Side-chain requirements for a minibinder against an actinomycete cupin protein

A protein surface that mixes acidic and basic side chains poses a difficult chemical problem: a charge placed to attract one residue may repel its neighbour, and any polar group that is buried must be compensated for the water it loses. The target here, an (S)-ureidoglycine aminohydrolase cupin domain-containing protein from Actinomycetes, presents such a surface to an 83-residue helical minibinder. No binding measurements enter this account; every structure and outcome is computed.

The target sequence is: MSENEALASAKTGSETVSLRHVMANTVALPQPQSKPTSRTGQMESTLSLWEAGPHTSTGVWECEPGEFTAVRDTCTEVCQILSGTATVHGDDGTSVHLAAGSLLVLPIGWRGTWVIHETIRKTYVLVGAATEPEPIAEPH

The starting binder, which is the first running best, is: NNPPAPPPNINPEDQEEIVYLQRELLRRKRQGQQGQQQQQLEQRLERALEIALQRLQQNPRASRRERNFVFKYQYYFNYYIKR

Here is the predicted structure of the unmutated complex.
């Protein structure tokens, strides 16, 4: 709410600005395609509702059971699980079980693995950094 | 049928993982690391790039930025890693 209000207040001189709306839990998603980083051949689908530059967006995503690794180098992801189940394992050794209603934050710098047990449908918000993040630190 | 607004052809998380894998493999190669784990990571990056190319081919409306990303990282893989 406040984020949308701030964006609207910053926009001047435009003709008309309209809200965007979908029923995230039921909206039809595009034809699924193979997820490039899946270890198990999962199919995924994304409906992008809004994009503001290369690192900031929101939408709805679905993915089949299976496993993939993920990193967050350029954005923080905030997502809420609408249906399905998964376990997210951080490279720091943490594990979180996800189910409908789960609210998850994957901050910049996070690395880990998603293990999807039942097809996940989620909403997501990607929030880019104000500047390019530092490269991942390497040992000397 | 294509929707009016083009969906992202390669999700941001997939792009970030591809970049991560490429950086990690180059780092390991400079340090002289070899073996089964190295080969498995190379195969994963190769497969991810192959699937990304397939998705671009199936969606000719993919943005120039996405095409440039996939071709750039395919070039890096072929020249710096697979070599």
């Amino acid at each position: 709410m406040s984020e949308n209000e701030a964006l609207a207040s910053a926009k001047t001189g435009s003709e008309t600005v309209s809200l965007r709306h979908v029923m995230a839990n039921t909206v039809a998603l595009p034809q699924p395609q193979s997820k490039p980083t899946s270890r198990t051949g999962q199919m995924e689908s994304t409906l992008s509702l809004w994009e503001a530059g290369p690192h900031t967006s929101t939408g709805v995503w679905e993915c089949e059971p299976g496993e993939f690794t993920a990193v967050r180098d350029t954005c923080t992801e905030v997502c809420q699980i609408l249906s399905g189940t998964a376990t997210v394992h951080g490279d720091d050794g943490t594990s979180v079980h996800l189910a409908a209603g789960s609210l998850l934050v994957l901050p910049i710098g996070w690395r880990g693995t998603w293990v999807i047990h039942e097809t996940i449908r989620k909403t997501y918000v990607l929030v880019g950094a104000a500047t390019e993040p530092e490269p991942i630190a390497e040992p000397h | 049928n294509n929707p009016p607004a083009p969906p992202p052809n390669i999700n941001p998380e997939d792009q970030e993982e591809i970049v991560y894998l490429q950086r990690e493999l180059l780092r390991r190669k400079r340090q002289g690391q070899q073996g089964q784990q190295q080969q498995q990571l190379e195969q994963r990056l190769e497969r991810a790039l192959e699937i990304a190319l397939q998705r671009l081919q199936q969606n000719p409306r993919a943005s120039r930025r996405e095409r440039n990303f996939v071709f750039k990282y395919q070039y890096y893989f072929n020249y710096y890693i697979k070599r």

There is reason to expect that p.Glu13Trp, p.Arg47Pro and p.Ala52Glu together make binding weaker. In binder helix 1, Glu13 forms salt bridges with target Lys35 and Arg72, although it lies near target Glu44 and Glu77. Tryptophan instead rests against target Trp61, Arg72, Tyr124 and Leu126, and the binder shifts. Proline may also disturb helix 2, so no single substitution can be blamed.

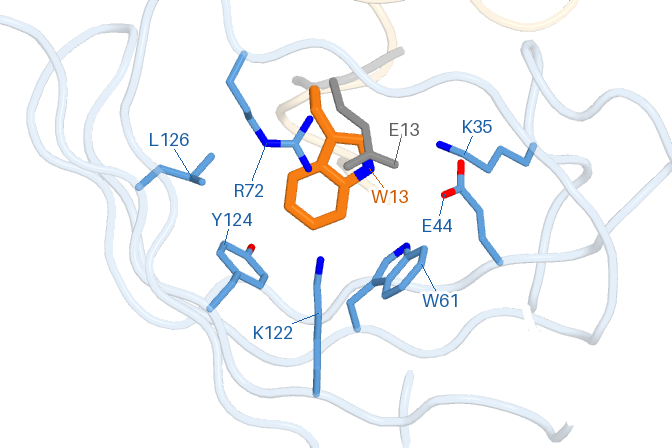
The p.Glu13Trp site with target Lys35, Trp61, Arg72, Tyr124 and Leu126, showing the old side chain in gray, the new in orange and target residues in blue. Each close-up shows one of several predicted models, with close polar atoms joined by dashes; some don't hold up in repeat predictions, and the text doesn't count them.

The complex bearing p.Glu13Tyr is predicted to be far looser than with the running best. The binder can no longer be placed reliably. A rigid aromatic ring may fit poorly where glutamate bridges target Lys35 and Arg72.

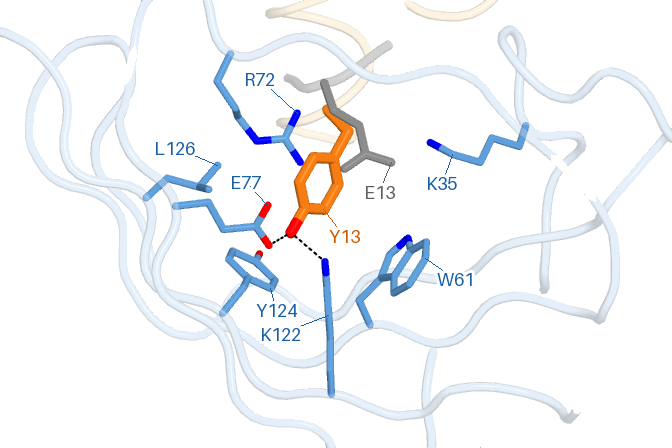
The p.Glu13Tyr site with target Lys35, Trp61, Arg72 and Glu77.

The substitution p.Tyr20Asp greatly weakens predicted binding. Binder Tyr20, in helix 1, lies against target Val71 and Arg111, whereas aspartate yields no dependable arrangement. A short carboxylate probably cannot replace the ring's broad surface, even beside an arginine.

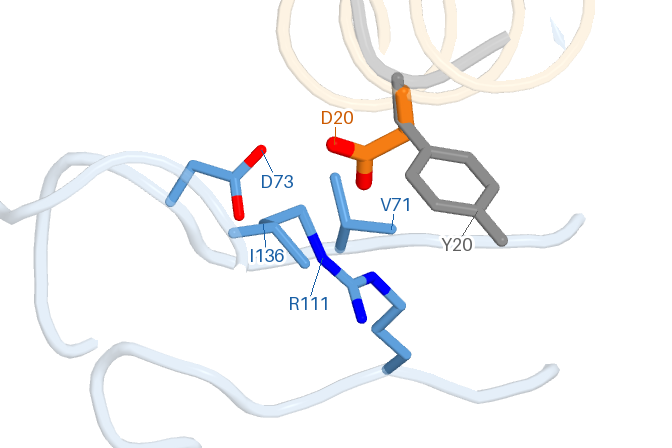
The p.Tyr20Asp variant laid onto the earlier pose, with target Val71, Asp73 and Arg111.

Upon p.Glu13Gln, the complex is expected to form far more readily, and this design becomes the running best. Glutamine gives up the salt bridges to target Lys35 and Arg72 but still leans on Arg72. The likely benefit is that it retains glutamate's size and polarity without bringing negative charge near target Glu44 and Glu77.

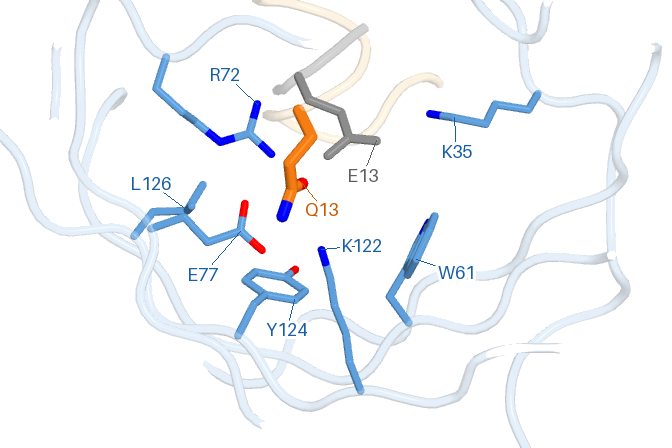
The p.Glu13Gln site with target Lys35, Trp61, Arg72 and Glu77.

After p.Arg55Phe, the computed affinity is higher, and the substitution is carried forward. In helix 2, binder Arg55 hydrogen-bonds to target Gln33 and the Ser34 backbone and pairs with Glu44; phenylalanine only rests against Gln33. Elsewhere, binder Gln13 gains a hydrogen bond to target Lys35 and contact with Phe68, while binder Asn9 reaches the backbone of target Thr46. These adjustments may outweigh the polar contacts surrendered.

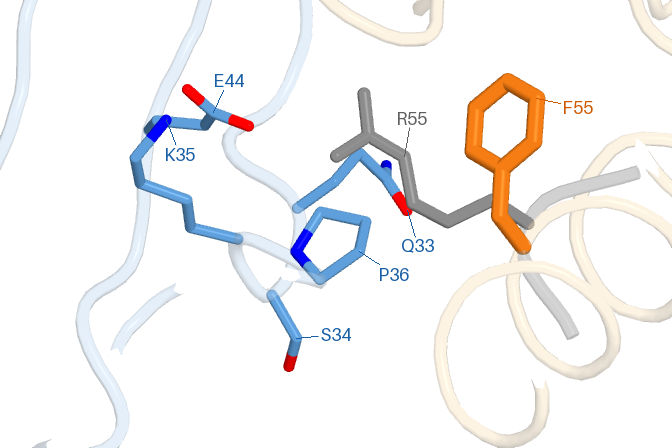
The p.Arg55Phe site with target Gln33, Ser34 and Glu44.

There is reason to expect that p.Ala5Tyr, p.Ala48Leu and p.Tyr73Phe together make binding much weaker. No reliable complex emerges. Of the original residues, only binder Ala48 in helix 2 consistently touches the target, at Pro36. Crowding by leucine is plausible, but cannot be separated from the other changes.

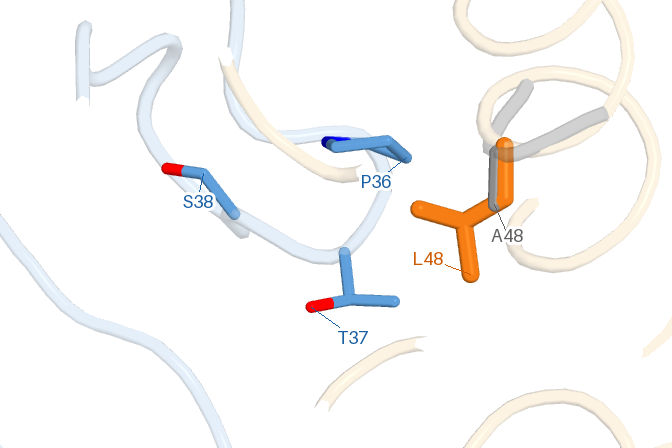
The p.Ala48Leu site, with the variant laid onto the earlier pose beside target Pro36, Thr37 and Ser38.

The modelled complex bearing p.Tyr76Gln is much looser than with the running best. Binder Tyr76, in helix 3, lies against target Pro139, while glutamine finds no lasting partner. Binder Gln13 also loses its hydrogen bonds to target Lys35 and Thr69. Aromatic faces associate well with proline rings, and this pairing may steady the wider interface.

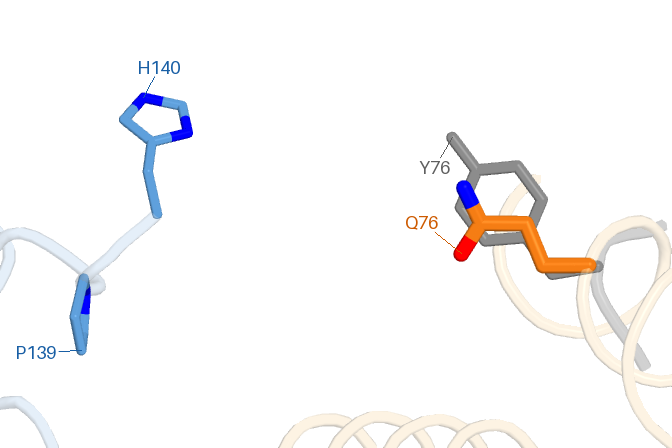
The p.Tyr76Gln site with target Pro139 and His140.

The reversion p.Gln13Glu sharply weakens predicted binding. Binder Gln13 hydrogen-bonds to target Lys35 and the Thr69 backbone, nestling among Phe68, Ala70 and Arg72; with glutamate, the binder's placement becomes uncertain. This supports a preference for the neutral amide, which can donate hydrogen bonds as well as accept them.

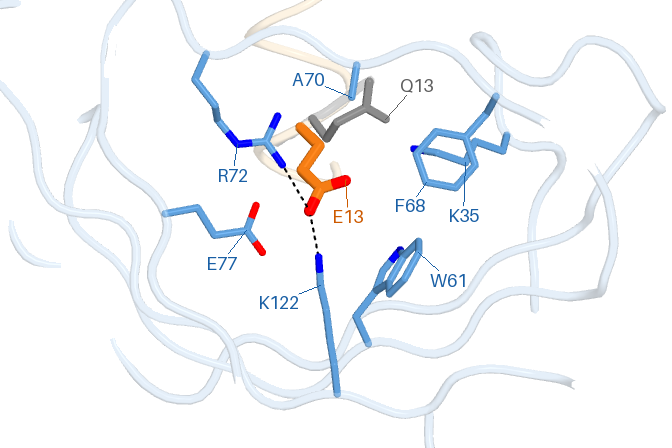
The p.Gln13Glu site with target Lys35, Phe68, Ala70, Arg72 and Glu77.

Upon p.Asn9Gln, p.Glu16Asp and p.Leu21Met, the complex is predicted to form more readily, and all three enter the running best. Binder loop residue 9 moves its hydrogen bond from the backbone of target Thr46 to that of Ser48. In helix 1, Asp16 touches less of the target than glutamate does but retains the salt bridge to Arg72 and a hydrogen bond to Thr74. Binder Met21 grazes target Thr37, where leucine has no stable contact, and binder Tyr80 gains a hydrogen bond to the target Glu138 backbone. The credit belongs to the set.

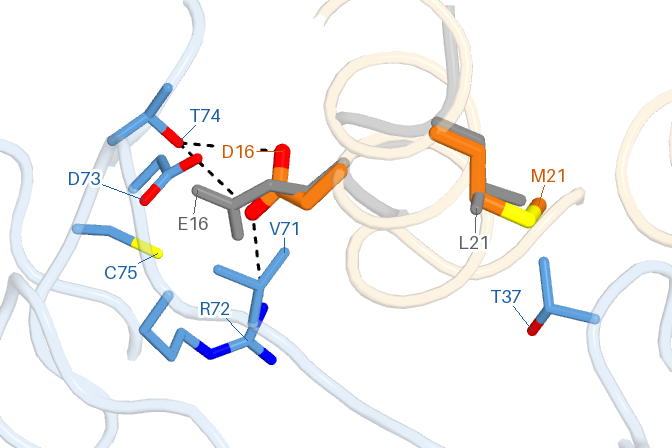
The p.Glu16Asp and p.Leu21Met sites with target Thr37, Arg72, Asp73 and Thr74.

After p.Tyr75Trp, the predicted affinity is about the same, and tyrosine is retained. Either ring in helix 3 meets target Pro139, so the larger indole apparently adds little.

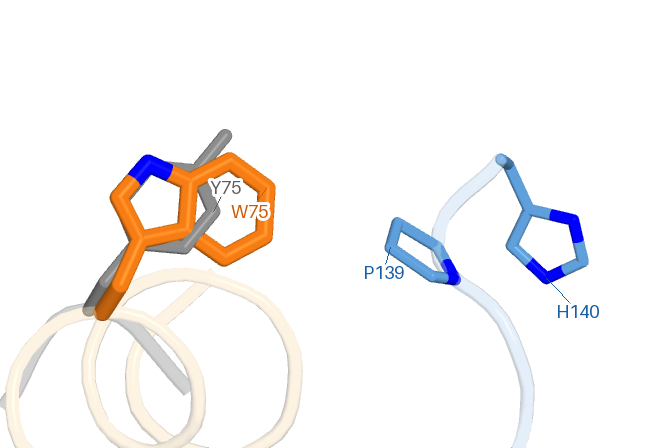
The p.Tyr75Trp site with target Pro139 and His140.

There is reason to expect that p.Pro7Ala, p.Val19Ala and p.Ala52Leu together make binding far weaker. Binder residue 7 still only brushes target Pro30, and residue 19 remains without a steady partner. Leu52 presses on target Pro36, which alanine scarcely reaches, while binder Asn11 and Gln13 lose hydrogen bonds to target Thr46 and to Lys35 and Thr69, respectively. Added bulk or altered packing within the binder could be responsible.

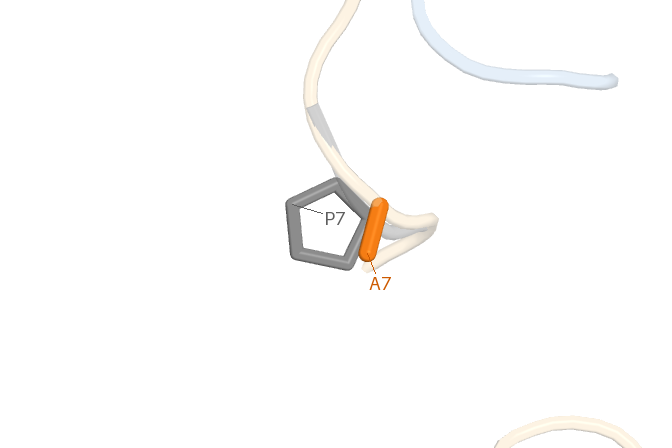
The p.Pro7Ala site, with no target residue close enough to be drawn.

The complex bearing p.Pro7Ala alone is predicted to be about as tight as with the running best, which stands. Both loop residues merely skim target Pro30. The preceding loss therefore probably involves p.Val19Ala, p.Ala52Leu or the combination.

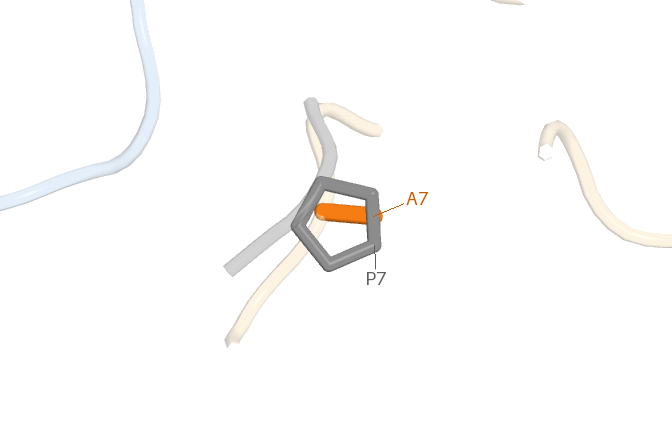
The lone p.Pro7Ala substitution, with no target residue near enough to show.

The substitution p.Arg44Lys greatly weakens computed binding. In helix 2, binder Arg44 hydrogen-bonds to target Thr69 despite the nearby positive charge of target Arg39. Lysine keeps that repulsion but loses the bond, and binder Asp14 and Tyr80 also lose contacts. The reach and geometry of the guanidinium group seem to matter more than charge alone.

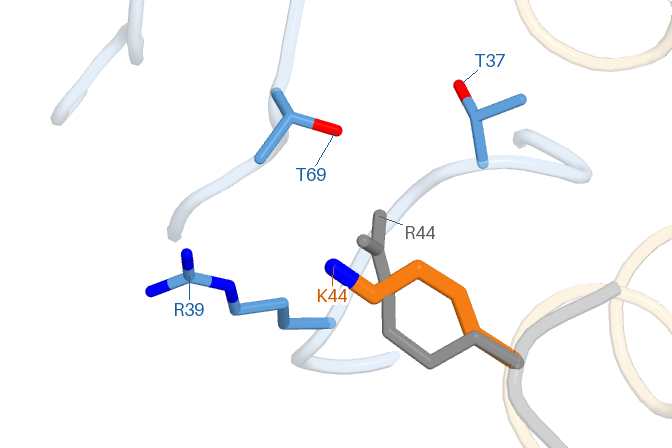
The p.Arg44Lys site with target Thr37, Arg39 and Thr69.

Upon p.Glu24Lys, the complex is expected to form about as readily, and the substitution is not kept. Neither side chain at this helix 1 position engages the target persistently, which may explain why charge reversal is tolerated.

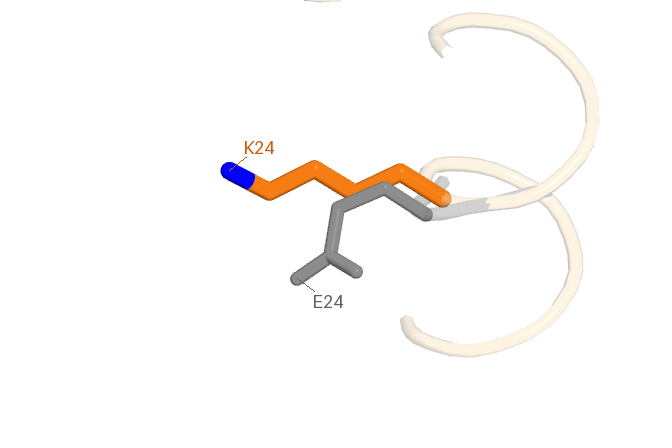
The p.Glu24Lys site, with no target residue close enough to be drawn.

After p.Asn11Ala, p.Tyr76Leu and p.Tyr79Lys, the predicted affinity is much lower. Binder Asn11 gives up its hydrogen bond to target Thr46, neither tyrosine replacement holds target Pro139, and the binder shifts. This agrees with a need for an aromatic residue at position 76, without isolating it.

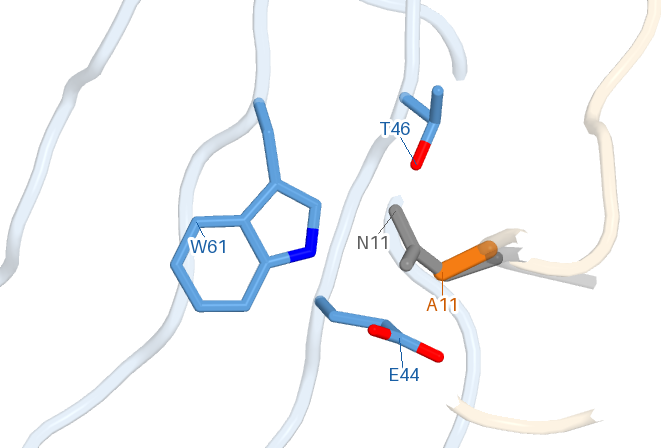
The p.Asn11Ala site with target Glu44, Thr46 and Trp61.

There is reason to expect that p.Gln31Arg makes binding neither appreciably stronger nor weaker, so the running best is unchanged. This helix 1 position has no lasting target contact with either residue, and small rearrangements elsewhere appear inconsequential.

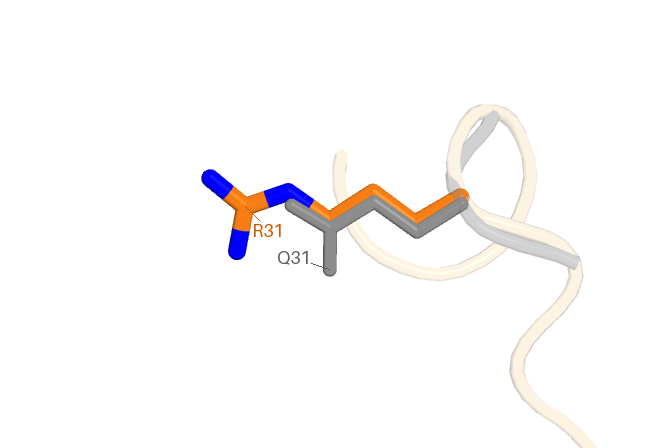
The p.Gln31Arg site, with no target residue near enough to show.

The complex bearing p.Asp14Arg is predicted to be far looser than with the running best. In helix 1, binder Asp14 pairs with target Lys35, touches Pro36 and hydrogen-bonds to the side chain and backbone of Thr37. Arginine leaves no trustworthy binding mode, probably because a long cation beside Lys35 cannot reproduce this compact network.

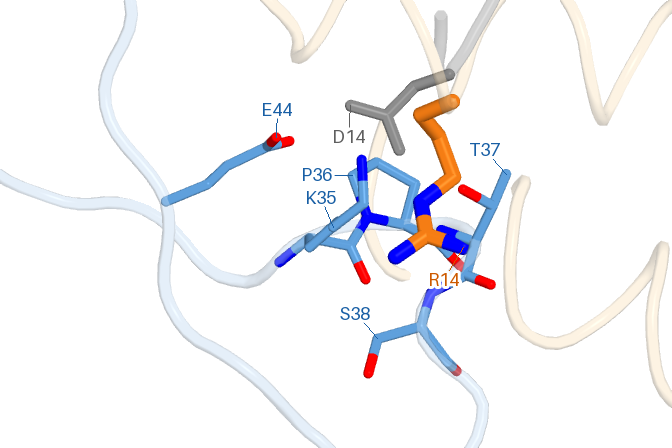
The p.Asp14Arg variant laid onto the earlier pose, with target Lys35, Pro36, Thr37 and Glu44.

Together, p.Gln13Gly, p.Arg30Met and p.Arg44Val severely weaken predicted binding. The binder's position is unresolved. Its Arg30 only grazes target Ile136, whereas Gln13 and Arg44 both hydrogen-bond to target Thr69, making their removal the likelier, though unproven, cause. Glycine may also destabilize helix 1.

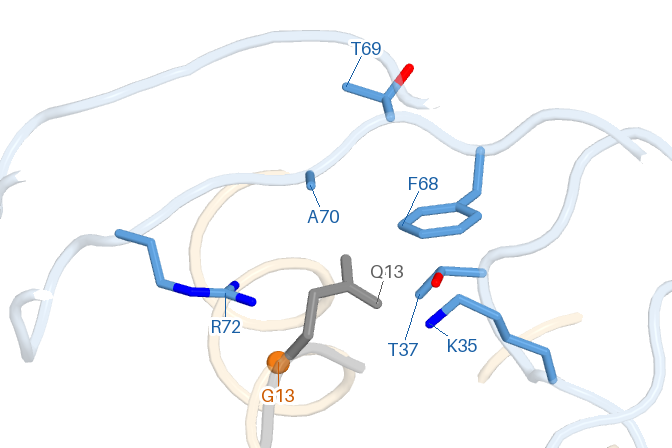
The p.Gln13Gly site with target Lys35, Phe68, Thr69, Ala70 and Arg72.

The best design overall carries p.Asn9Gln, p.Glu13Gln, p.Glu16Asp, p.Leu21Met and p.Arg55Phe. It has a confidently modelled interface and is predicted to bind far better than the starting binder.

Its sequence is: NNPPAPPPQINPQDQDEIVYMQRELLRRKRQGQQGQQQQQLEQRLERALEIALQFLQQNPRASRRERNFVFKYQYYFNYYIKR

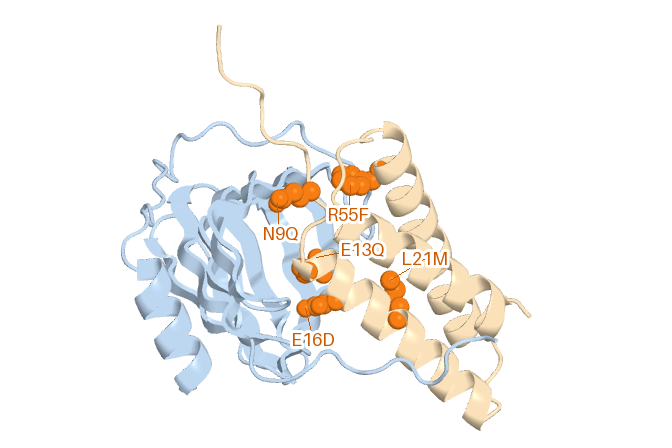
The whole final complex, with the target in pale blue, the binder in pale orange and side chains that differ from the start as orange spheres.

The predictions favor an interface centred on binder helix 1: a neutral amide at 13 between target Lys35 and Arg72, a short acid at 14 for Lys35 and Thr37, an acid at 16 for Arg72, and an aromatic ring at 20 against Val71 and Arg111. In helix 2 they favor arginine at 44 for target Thr69 and phenylalanine at 55 beside target Gln33. In helix 3 they favor aromatic rings around target Pro139, most clearly at binder position 76.

They disfavor glutamate or bulky aromatics at binder position 13, arginine at 14, aspartate at 20 and even the conservative lysine at 44. More tentatively, since the evidence comes from combined substitutions, they favor keeping binder Asn11 and leaving positions 48 and 52 small where they face target Pro36.